Designing a small helical binder for an ArsR family regulator

A tryptophan midway along a helix, with leucines and isoleucines on neighbouring turns, is the most distinctive residue of this site. The target is a DNA-binding transcriptional regulator of the ArsR family from Actinomycetes, and the binder is a 63-residue protein with two helices. All structures and outcomes here are computed, and none has been checked by experiment.

Target: MTPVAAGVVDDELWSAVGDPTRRRMLDILLAAGGGTATSLSDQLPISRQAVAKHLAVLDRAGLVHGASAGRERRYQISEAQFARAVAQLTAVSDAWDRRLARIKRIAETIQRQQDDGRAPSHEGRASGV

Starting binder: ESYISRRLRRPAKKFLEKYEEYKRIVAAAAGGDDDDDVDDIAKELEELLKETEKLVKKFKSLV

Mutations are always in the binder. Each design is compared with the parent, the best design so far.

What does K58M do? In the binder's second helix, Lys58 forms a salt bridge with target Asp11 and rests against target Trp14.

Result: Predicted affinity falls. Methionine keeps the tryptophan contact but cannot pair with Asp11. Binder Lys54 takes over the salt bridge, apparently without making up the loss.

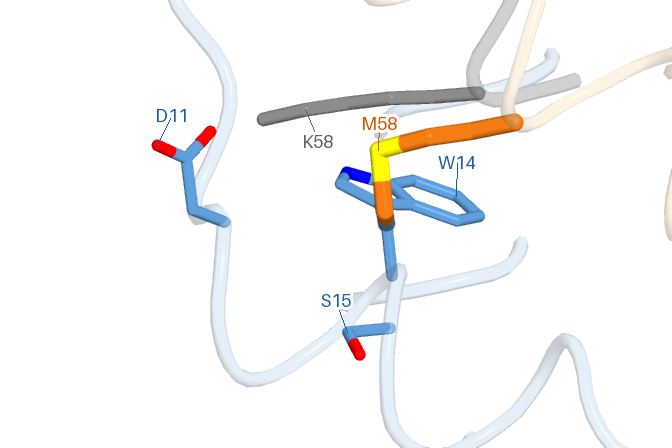
K58M near Asp11, Trp14 and Ser15, with the old binder laid onto the new pose (old side chain gray, new orange, target residues blue). Dashes in these pictures mark polar contacts in a single prediction; the description keeps to bonds found in a majority of the models.

How does F15E/Y19I/Y22N fare? All three aromatic residues, on the first helix, touch target Leu100. Binder Phe15 also meets Ser93 and Trp96, and Tyr22 meets Lys104.

Result: The design is predicted to bind far worse, with no reliable placement on the target. Removing three rings and adding a charge probably strips away too much nonpolar surface.

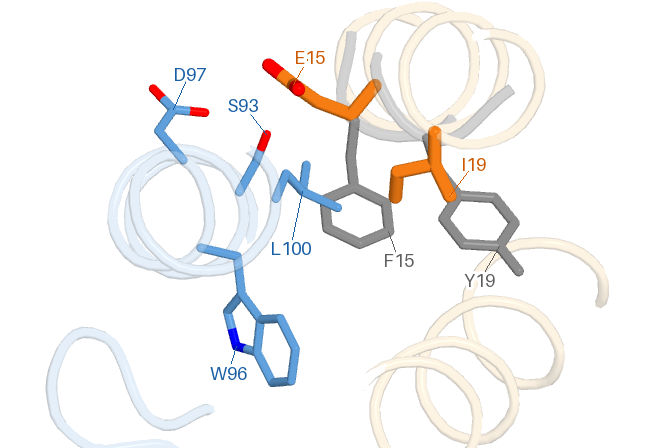
F15E and Y19I, laid onto the parent's pose, near target Ser93, Trp96 and Leu100.

What about Y19I/L48E/L55A? Binder Tyr19 touches target Leu100. On the second helix, Leu48 lies against the target's Arg99, Arg102 and Ile103, and Leu55 against its Trp14, Val92 and Trp96.

Result: It scores level with the parent. Ile19 reaches Trp96, Glu48 pairs with both arginines, and Ala55 has no lasting contact. New salt bridges may offset lost packing.

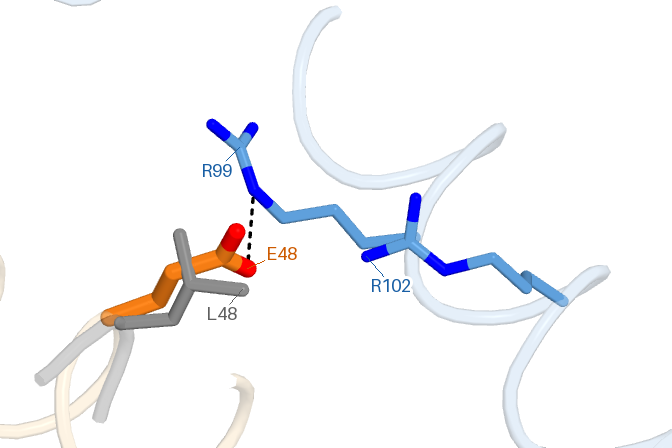
L48E beside target Arg99 and Arg102, with the old binder laid onto the new pose.

How does Y3F/I41F/L45Q compare? Binder Tyr3 touches target Leu30 and makes a backbone hydrogen bond to Asp27. On the second helix, Ile41 meets the target's Ile106, Thr109 and Ile110, and Leu45 its Ile103 and Ile106.

Result: This design comes out ahead in the prediction and becomes the parent. Phe3 keeps Leu30 without the hydrogen bond, Phe41 covers Ile103 and Ile106, and Gln45 only grazes Ile103. The binder shifts, bringing its Leu8 onto target Leu89 and Phe15 onto Val92. The new seating may explain the gain, but no single mutation can be credited.

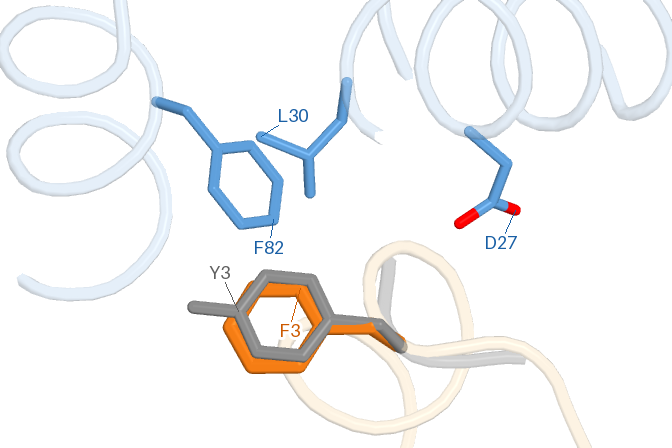
Y3F near target Asp27, Leu30 and Phe82.

What follows from P11L? Binder Pro11, in the first helix, sits against target Leu89.

Result: The mutation is expected to hurt. Leucine adds target Val86, but binder Ile4 loses target Arg23. Proline's compact shape may position the start of this helix better.

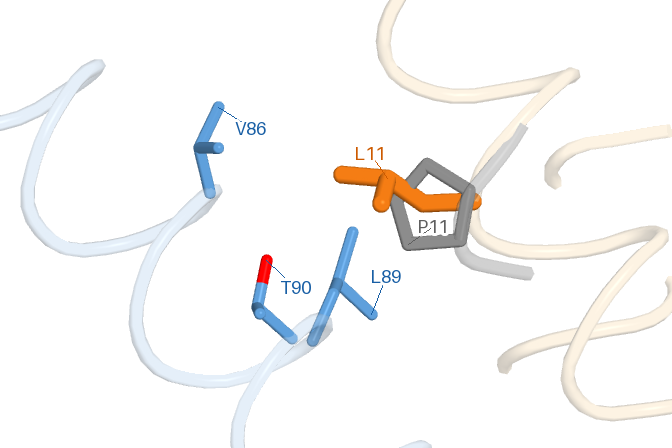
P11L near target Val86, Leu89 and Thr90.

And L8P? One turn earlier, binder Leu8 nestles among the target's Val17, Arg23, Phe82 and Leu89.

Result: It scores below the parent. Proline retains only Phe82, and nearby contacts rearrange. It probably underfills the hollow and may distort the helix.

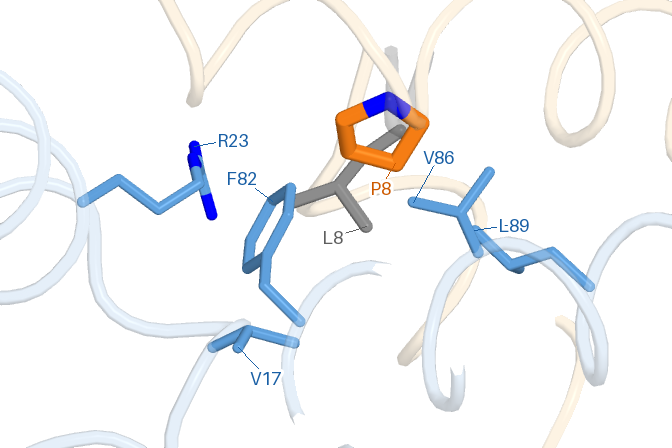
L8P among target Val17, Arg23, Phe82 and Leu89.

What happens with R7Y/Y19K/L49V? Binder Arg7 lies along target Phe82 and Val86. Binder Tyr19 now rests on target Trp96, which Leu49 just brushes.

Result: Predicted affinity falls sharply, leaving no trustworthy pose. A charge beside Trp96 could be costly, though the three mutations cannot be separated.

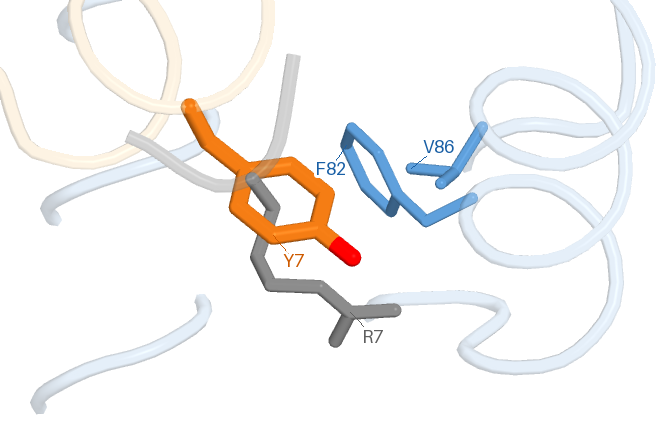
R7Y beside target Phe82 and Val86.

How does I4V/R7F/L55I do? Binder Ile4 touches the target's Arg23, Leu26, Asp27 and Phe82, with a backbone hydrogen bond to Asp27. Arg7 meets target Phe82 and Val86, and Leu55 meets Val4 in the target's tail.

Result: The design is predicted to bind worse. Valine keeps all of Ile4's partners, but Phe7 misses Val86 and Ile55 merely skims target Val9. Binder Leu8 also loses Arg23 and Leu89, suggesting a looser fit.

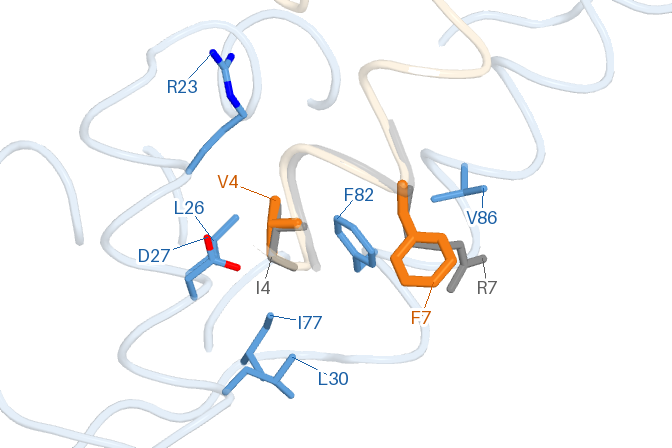
I4V and R7F near target Arg23, Leu26, Asp27, Phe82 and Val86.

What about F15L/K18R/T52S? Binder Phe15 covers the target's Val92, Ser93 and Trp96, and Thr52 also touches Trp96. Binder Lys18 hydrogen bonds to Ser93, pairs with Asp97 and lies against Trp96 and Leu100.

Result: It comes out behind in the prediction. Leu15 and Ser52 keep their partners, while Arg18 keeps the salt bridge but loses the hydrogen bonds. Binder Leu62 slips off target Val17. Smaller side chains around Trp96 may fit less snugly.

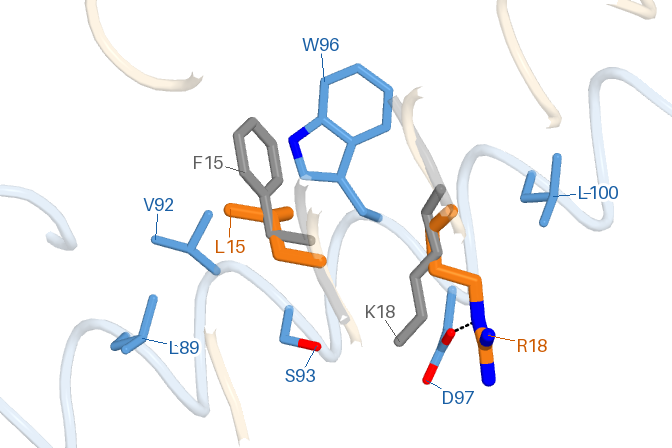
K18R and F15L near target Val92, Ser93, Trp96 and Asp97.

What does I4W/F41I/L49I do? Binder Ile4 sits among the target's Arg23, Leu26, Asp27 and Phe82. Phe41 covers target Ile103 and Ile106, and Leu49 grazes Trp96.

Result: It scores far below the parent, with no dependable pose. Tryptophan may be too bulky for the space at position 4, although the other mutations could contribute.

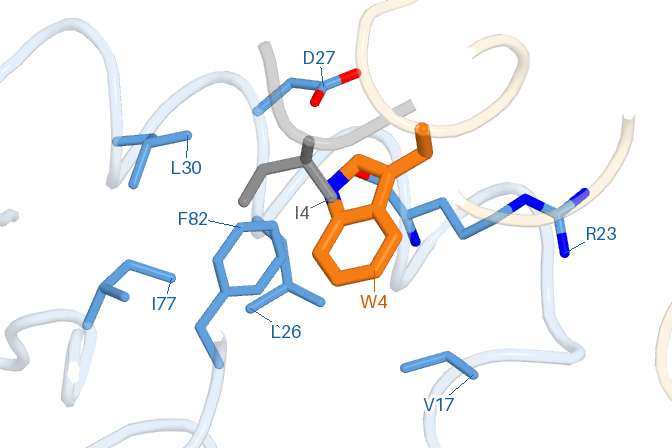
I4W among target Arg23, Leu26, Asp27 and Phe82.

How does F15K/D33E/K58H compare? Binder Phe15 covers target Val92, Ser93 and Trp96, while Asp33, in the connecting loop, has no regular partner. Lys58 pairs with target Asp11 and hydrogen bonds to Ser15.

Result: The combination is expected to hurt badly, and its placement is uncertain. Lysine would bring charge onto a largely nonpolar patch, and mostly neutral histidine would pair poorly with Asp11.

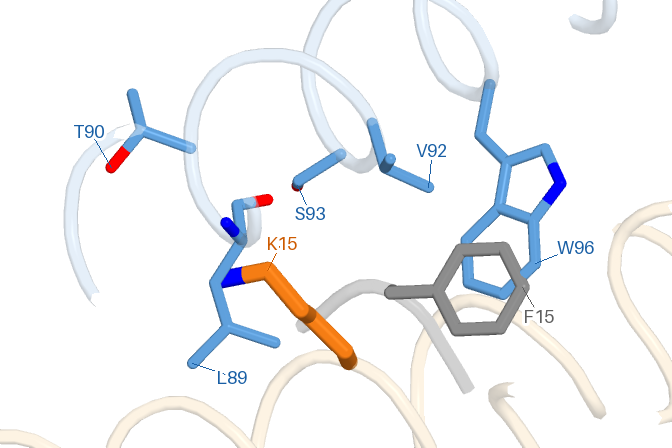
F15K near target Val92, Ser93 and Trp96.

What follows from F59Y? Late in the second helix, binder Phe59 presses on target Leu89 and Val92.

Result: Predicted affinity holds about steady, and the parent stays. Tyrosine keeps both contacts and hydrogen bonds to the Leu89 backbone, perhaps just repaying the cost of taking its hydroxyl out of water.

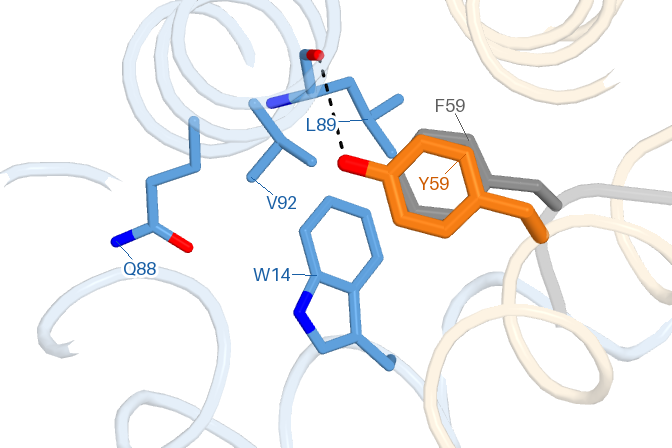
F59Y near target Trp14, Leu89 and Val92.

And L8N? Binder Leu8 occupies the hollow lined by target Val17, Arg23, Phe82 and Leu89.

Result: The design is predicted to bind much worse, with no credible pose. Asparagine is close to leucine in size but polar. Together with L8P, this suggests the hollow needs a full hydrophobic side chain.

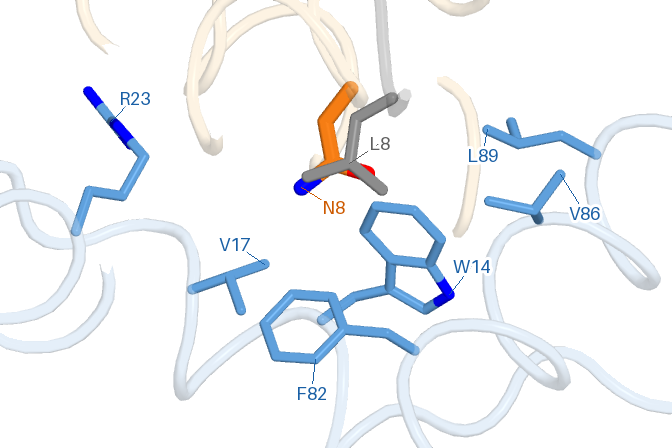
L8N among target Val17, Arg23, Phe82 and Leu89.

What happens with K18A? Binder Lys18 has hydrogen bonds to target Ser93, a salt bridge with Asp97, and contacts with Trp96 and Leu100.

Result: Predicted affinity rises, and this becomes the parent. Alanine touches only Trp96, so the contacts do not explain the gain. Possibly a small, helix-favoring residue fits more easily than a long charged one.

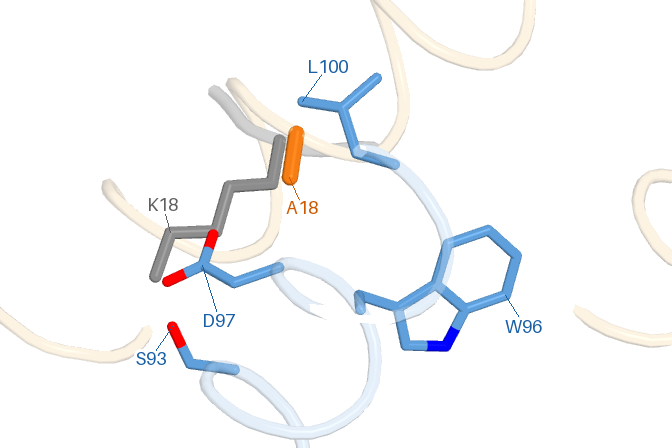
K18A near target Ser93, Trp96, Asp97 and Leu100.

What about L62D? At the end of the second helix, binder Leu62 rests on target Val17 and Leu89.

Result: It comes out far behind in the prediction and finds no convincing pose. A short charged side chain likely cannot be buried against these nonpolar residues.

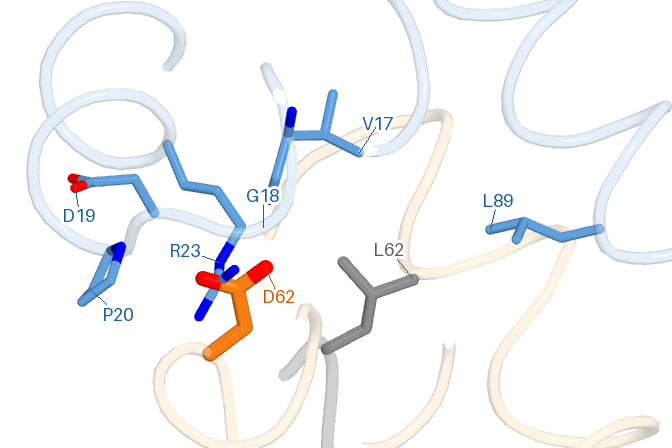
L62D, laid onto the parent's pose, near target Val17, Arg23 and Leu89.

How does S2V/E21Q/I25F fare? Binder Ser2 hydrogen bonds to target Asp27. On the first helix, Glu21 touches target Leu100, and Ile25 touches Ile103 and Lys104.

Result: It scores below the parent. Gln21 adds a hydrogen bond to Lys104 and Phe25 spreads onto Leu100 and Ala107, but Val2 hardly reaches Asp27. The lost hydrogen bond, or crowding by the ring, may outweigh the additions.

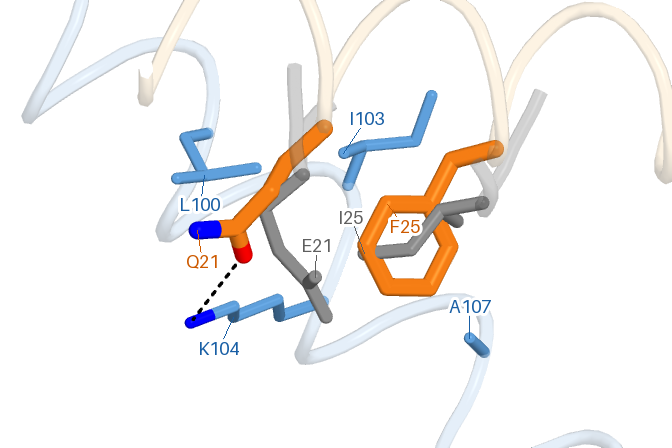
I25F and E21Q near target Leu100, Ile103, Lys104 and Ala107.

What does K14R do? Binder Lys14, on the first helix, only brushes target Ser93 and Asp97.

Result: The design is predicted to bind about as well as the parent, which stays. Arginine rests on Ser93 and pairs with target Asp94 and Asp97, but such bridges may be worth little where water competes.

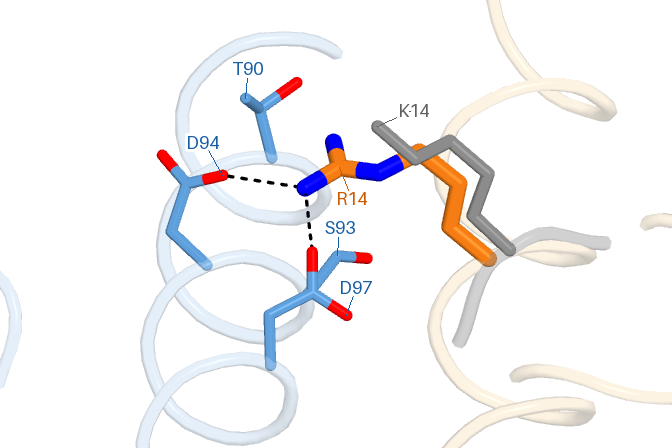
K14R near target Ser93, Asp94 and Asp97.

The best design overall carries Y3F/K18A/I41F/L45Q. It is predicted to bind far better than the starting binder, with a confidently modelled interface.

Final binder: ESFISRRLRRPAKKFLEAYEEYKRIVAAAAGGDDDDDVDDFAKEQEELLKETEKLVKKFKSLV

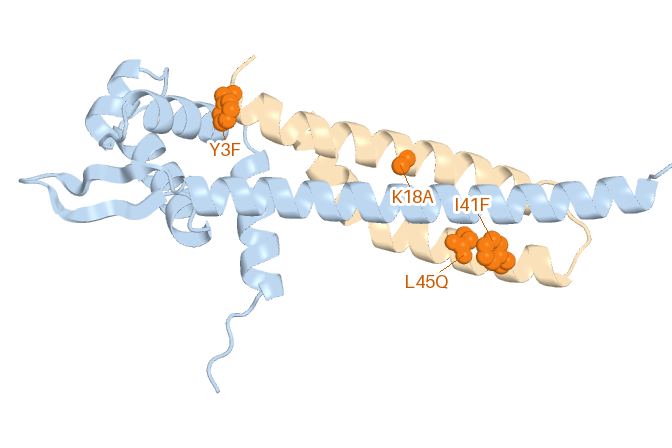
The final complex, with the target pale blue, the binder pale orange and side chains that differ from the start as orange spheres.

The predictions favor nonpolar coverage of two target regions. Around the target's Val17, Phe82 and Leu89, the clearest preferences are leucine at binder positions 8 and 62 and proline at 11. Position 59 accepts phenylalanine or tyrosine. Around target Trp96, alanine is favored over lysine at binder position 18. Evidence from combined mutations, which is less certain, supports isoleucine at 4, aromatic rings at 15 and 22, and Phe3, Phe41 and Gln45 as a set.

Among polar contacts, the predictions favor keeping binder Lys58 opposite target Asp11, while extra salt bridges from positions 14 and 48 bring no evident gain. They argue against polar or charged side chains at 8 and 62, proline at 8, and probably charge at 15 or great bulk at 4.